# A three-helix minibinder against a DjlA N-terminal domain protein

A lone tyrosine stands out among the leucines, isoleucines and valines of this largely helical binding site. The target is a Co-chaperone DjlA N-terminal domain-containing protein from Myxococcia, possibly one domain of it, and the binder was a 63-residue minibinder. All structures and binding outcomes here were computed, and none was measured.

Target sequence: MIFRRKEPPRELTPQAREHLAEIVARYLTDADDATRRIVTAVAGLLAKVAYADGHYSVEEEANIQRELSRVHGLSQAGVDAICGLLADQISNVALLGDHDWTRDLRELADRELRLEVLEVLVEMAVADEVLKHEEQVQLRRIAKSLSLTQDDYNAIQAKHREKLSTLR

Starting binder: MSEEEKEELERIFEERYERLRRRAEEGDPEAVEQLFLLFRAYYVAYRAGPRLRERFVELMRAL

Each variant made three substitutions in the reference, the best binder up to that point, and these were kept only if predicted binding improved. Substituted residues always belong to the binder, and the residues they contact belong to the target.

## F36W, G49A, L63K

F36, in helix 2, rested on target Q89, I90 and V93. Of the loop residues, G49 grazed target E116 and L63 lay against the tyrosine, Y27. The model suggested that these substitutions greatly loosened binding. No reliable pose emerged, so the cause was uncertain, though tryptophan may have been too bulky.

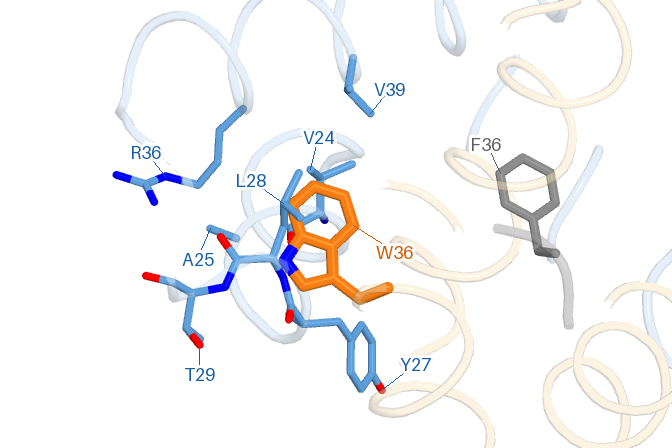
F36W overlaid on the reference pose near target V24, Y27 and L28, with the old side chain gray, the new one orange and target residues blue. In every panel, a dashed line is a polar contact in that particular model; only those that persist from model to model count as bonds in the text.

## L37V, F56Q, E58L

L37 covered target I23, V24 and Y27, while in helix 3 F56 met V39 and V42, and E58 met L28 and A31. With these substitutions, affinity was expected to fall. All three new side chains made only marginal contact. Shorter valine and polar glutamine probably covered the nonpolar surface less well.

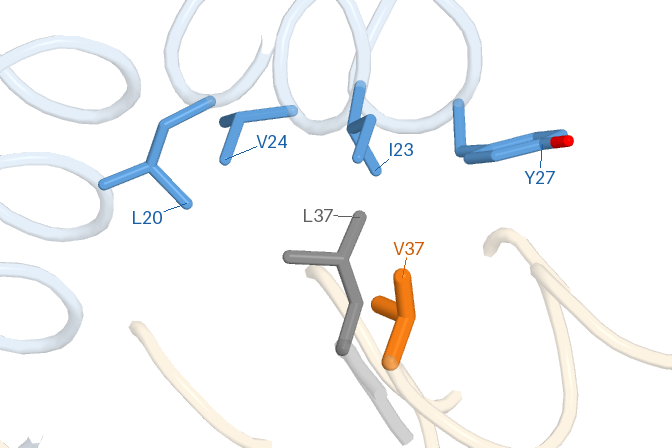
L37V beside target L20, I23, V24 and Y27.

## E33F, A48N, L59K

E33 formed a salt bridge with target R26 and a hydrogen bond with Y27. A48 brushed target E116 and V120, and L59 sat on L28. The combination appeared highly unfavorable to predicted binding. The binder could not be placed with confidence; removing an acid beside arginine and putting a charge against leucine were both plausible costs.

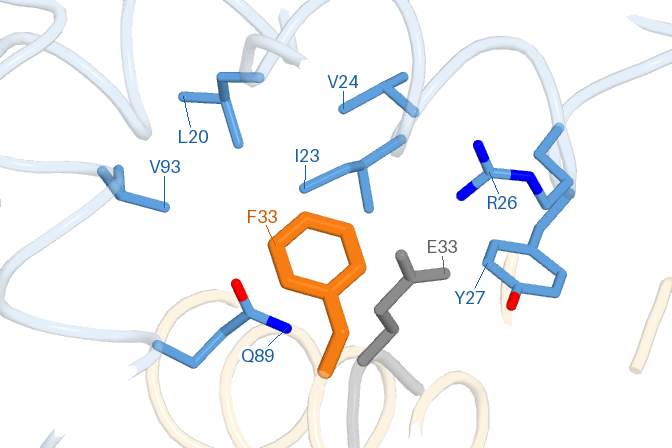
E33F overlaid on the reference pose near target I23, R26 and Y27.

## E25Q, E30K, F56W

E25 skimmed target I82, E30 hydrogen-bonded to Y27, and F56 lay on V39 and V42. The predicted change in binding was a large decrease. W56 kept both valines and reached target A43, but Q25 had no steady partner and K30 sat near target R26, where like charges may have repelled.

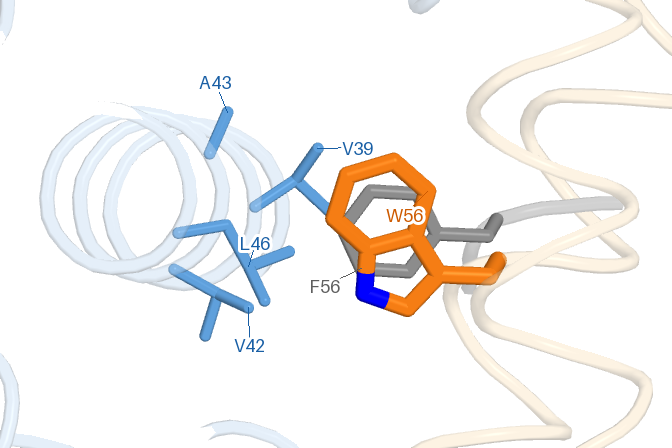
F56W beside target V39, V42, A43 and L46.

## Y17L, Y43F, E58R

Y17, in helix 1, touched target L74 and I82. Y43 met target V120 and M124, and E58 met L28 and A31. The modeled complex pointed to much looser binding. L17 shifted to target V71, F43 kept only M124, and R58 kept only L28. Thinner packing may have contributed, but no single substitution could be blamed.

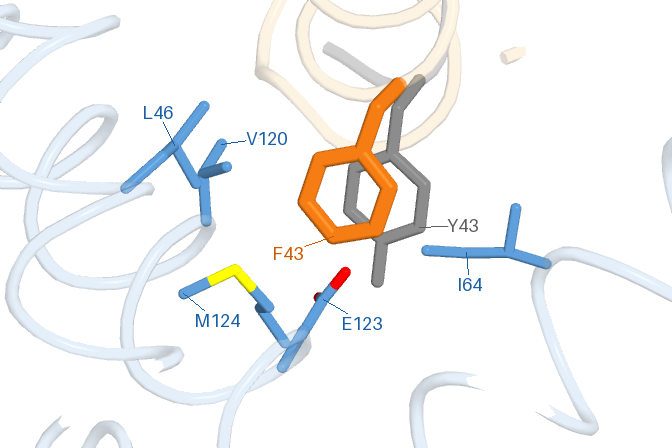
Y43F beside target L46, V120 and M124.

## V32F, V44Q, L59F

V32 lightly touched target L85, L86 and Q89, as V44 did V42, L46 and V120, while L59 rested on L28. For a binder carrying these substitutions, computed affinity fell sharply. Its placement was unreliable. The rings may have crowded the interface, or glutamine may have suited its nonpolar surroundings poorly.

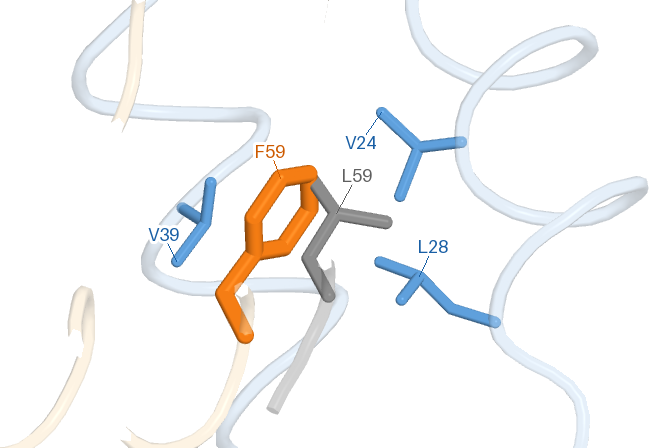
L59F beside target V24, L28 and V39.

## R21I, Q34L, Y43F

R21 leaned on target I82, Q34 on Y27, and Y43 on V120 and M124. In the model, this set seemed strongly unfavorable to binding. I21 and L34 kept the same partners, and F43 traded target V120 for I64. Elsewhere, binder E33 lost its salt bridge and binder L37 left target Y27, perhaps reflecting a shift of helix 2.

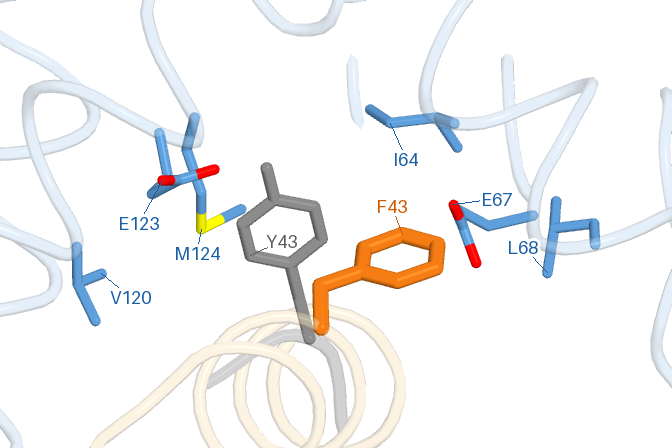
Y43F beside target I64, V120 and M124.

## E10Q, F13L, R40H

E10 had no steady partner, F13 touched target L68, and R40 grazed L46, I64 and I90. The predicted effect on binding was a decrease. Q10 brushed target R70, L13 moved to V71, and H40 settled on A43 and L46. These gains may have been outweighed as binder R21 and L35 left target I82 and binder R47 lost its bridge to E123.

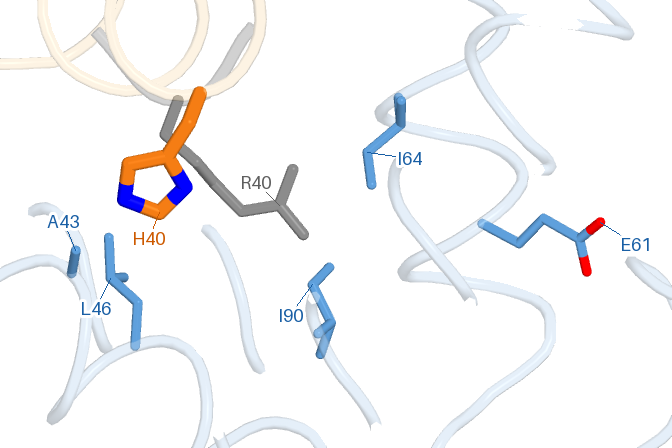
R40H beside target A43, L46, I64 and I90.

## F36Q, P50A, R55G

F36 lay on target Q89, I90 and V93, P50 skimmed E116, and R55 ran along T35 and I38. Modeling suggested that the substitutions loosened binding greatly. No dependable pose resulted. Glutamine gave up an aromatic surface, and glycine removed a side chain and may have destabilized helix 3.

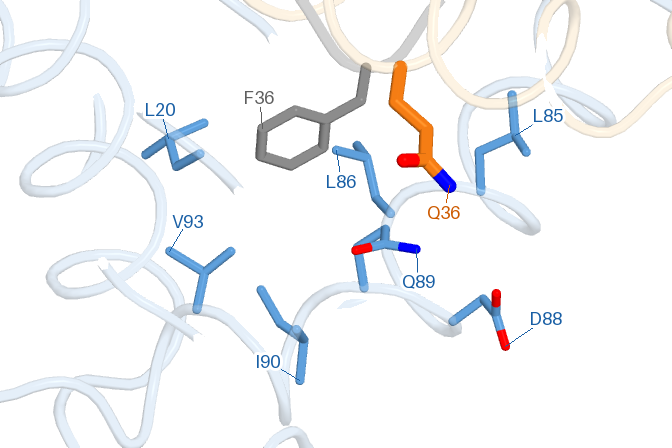
F36Q beside target L20, Q89, I90 and V93.

## Q34L, L37M, F56Y

Q34 touched target Y27, L37 spanned I23, V24 and Y27, and F56 covered V39 and V42. With these changes, affinity was predicted to drop. L34 stayed on target Y27, and Y56 added hydrogen bonds to the backbone of V39 and A43, but M37 held only I23. The new bonds apparently did not make up for lost packing.

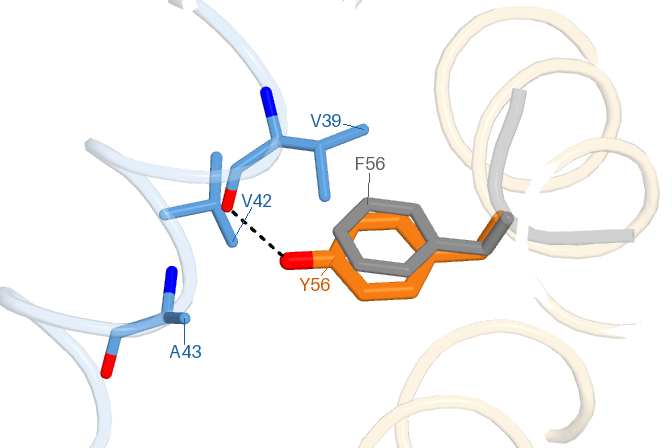
F56Y beside target V39, V42 and A43.

## V32I, F56E, L63Y

V32 brushed target L85, L86 and Q89, F56 sat on V39 and V42, and L63 met Y27. The substitutions looked very unfavorable to modeled binding. The arrangement of the complex was uncertain, but placing a carboxylate against valines was a likely penalty.

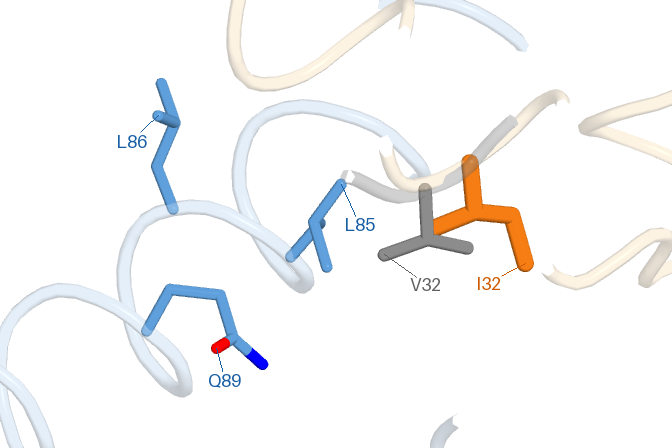
V32I beside target L85, L86 and Q89.

## R21M, L37K, Y43N

R21 contacted target I82, L37 contacted I23, V24 and Y27, and Y43 contacted V120 and M124. The computed result was a steep decrease in binding. No trustworthy pose was found. Lysine and asparagine would both have put polar groups on hydrophobic patches, which may explain the loss.

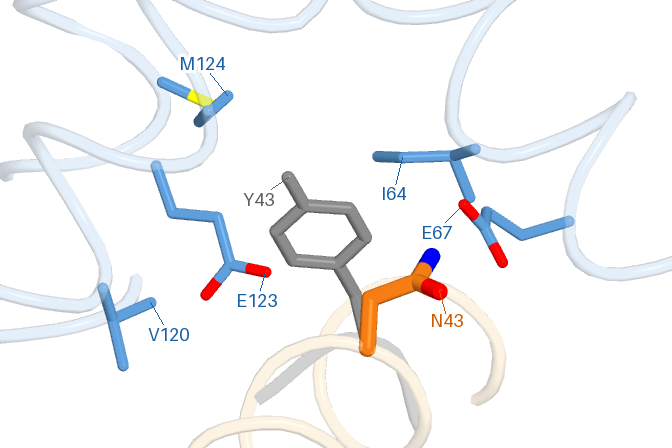
Y43N overlaid on the reference pose near target V120, E123 and M124.

## E25D, L35Q, F39V

E25 grazed target I82, L35 pressed against it, and F39 spanned L68, I82 and L86. The model indicated far looser binding. D25 and Q35 made no steady contact, and V39 of the binder reached only target I82. Helix 2 probably lost much of its hold on this nonpolar patch.

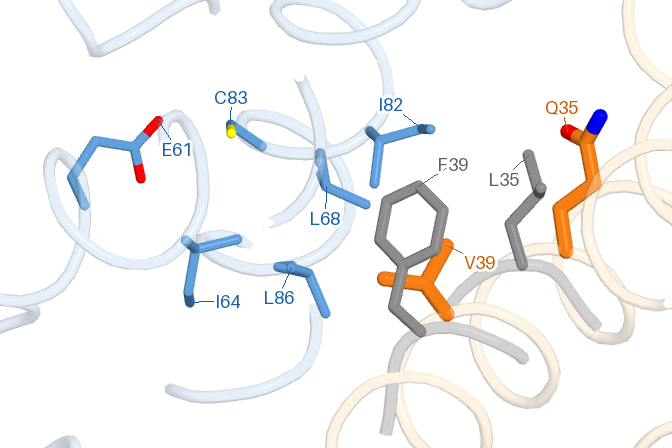
F39V and L35Q beside target L68, I82 and L86.

## Y17L, Y43F, R55Y

Y17 touched target L74 and I82, Y43 touched V120 and M124, and R55 touched T35 and I38. With these substitutions, predicted affinity rose, and this variant became the reference.

L17 moved onto target L68 and V71, F43 added L46 and E123, and Y55 added V39. Broader packing probably helped. Y17L and Y43F had fared badly alongside E58R, which pointed to R55Y as an important difference, although it was never tried alone.

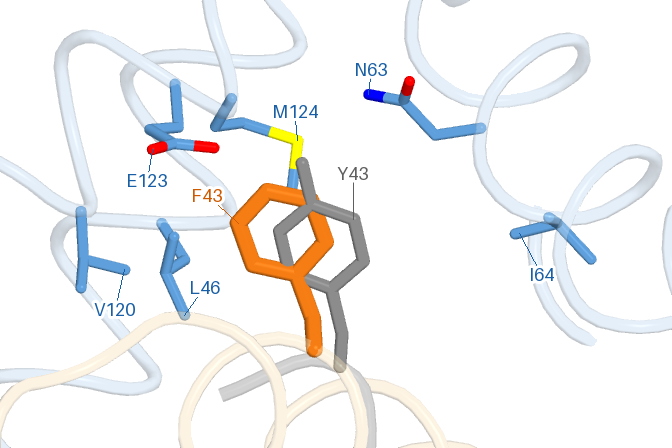
Y43F beside target L46, V120, E123 and M124.

## F36L, V44A, L59A

In the new reference, F36 reached target L20, A47, Q89, I90 and V93. V44 grazed target V42, L46 and V120, and L59 met L28. This set seemed markedly unfavorable to predicted binding. L36 gained target L86 but lost L20, A47 and V93, A44 only brushed L46, and A59 touched L28 and V39. The smaller side chains probably left the interface underfilled.

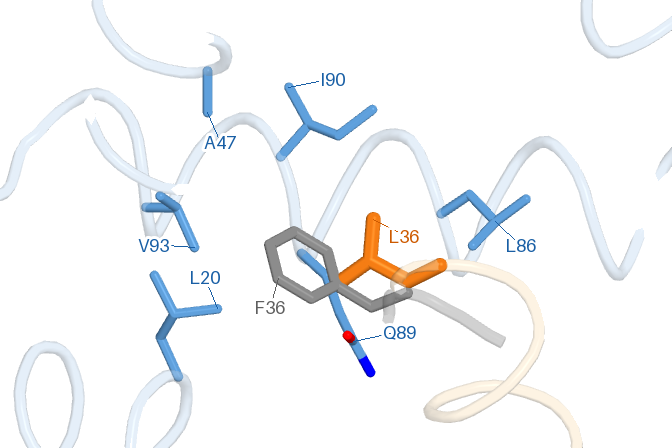
F36L beside target L20, A47, Q89, I90 and V93.

## F36G, F43Y, L63R

F36 filled the pocket around target L20, I90 and V93. F43 lay on target L46, V120, E123 and M124, and L63 on Y27. The predicted change was a large decrease in binding. Y43 kept most of its partners and hydrogen-bonded to the backbone of target M124, but G36 only skimmed L86 and R63 only skimmed Y27. Emptying the pocket was the likeliest cost.

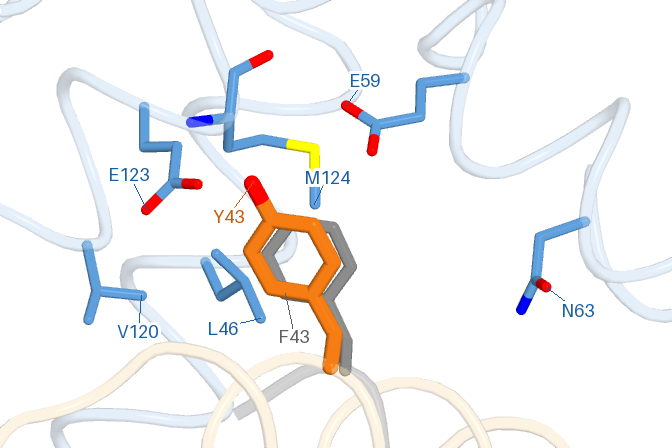
F43Y beside target L46, V120, E123 and M124.

## R21G, E33D, E58R

In this reference, R21 touched target L74, E33 met I23 and bridged to R26, and E58 touched L28. The modeled complex suggested tighter binding, and all three substitutions were carried forward.

G21 only brushed target L74 and I82. D33 kept its contacts and added a hydrogen bond to target Q89, while R58 reached A31 and bonded to the backbone of D30. Binder helix 1 gained contacts with target E67, V71 and H72, perhaps because glycine let it settle closer. E58R had also appeared in a poor variant, so the credit could not be divided.

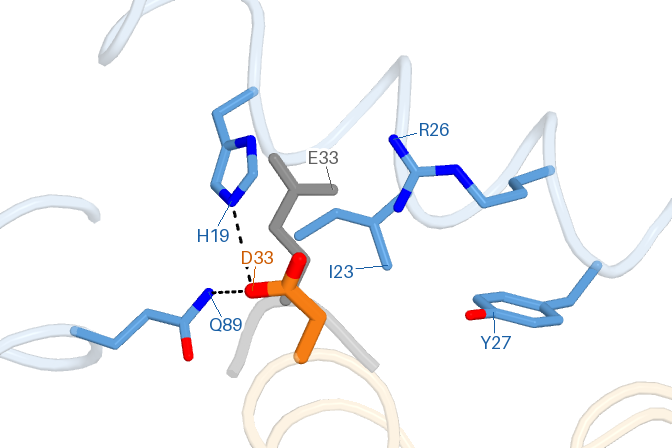
E33D beside target I23, R26, Y27 and Q89.

## The resulting design

The best design carried Y17L, R21G, E33D, Y43F, R55Y and E58R. It was predicted to bind far better than the start, with a confidently modeled interface.

Final binder: MSEEEKEELERIFEERLERLGRRAEEGDPEAVDQLFLLFRAYFVAYRAGPRLREYFVRLMRAL

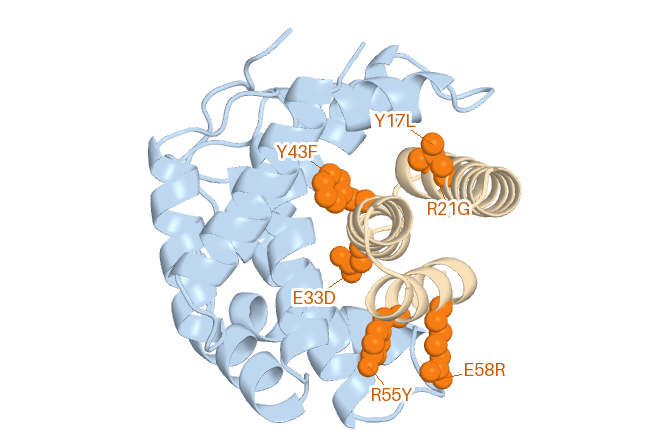
The final complex, with the target pale blue, the binder pale orange and side chains that differ from the start as orange spheres.

## What the predictions favored

Because substitutions came in groups, each preference is an inference. The predictions favored a hydrophobic core on binder helix 2: F36 against target L20, I90 and V93; L37 against I23 and V24; L35 and F39 against L86; and F43 against L46, V120 and M124. On helix 3, they favored L52 against target L113 and V117, aromatic Y55 and F56 over I38, V39 and V42, and L59 on L28. Binder L63 covered target Y27, and L17 covered L68 and V71.

Around this core, the best model placed an acid at binder position 33 against target R26, and paired binder E14, R40 and R51 with target R70, E60 and D110, respectively.

The predictions disfavored every variant that replaced binder F36, L37, F56, L59 or L63, even with a larger or similar side chain. They argued against polar or undersized residues in the core and against a positive charge near target R26. New hydrogen bonds did not rescue predicted binding where core packing was lost.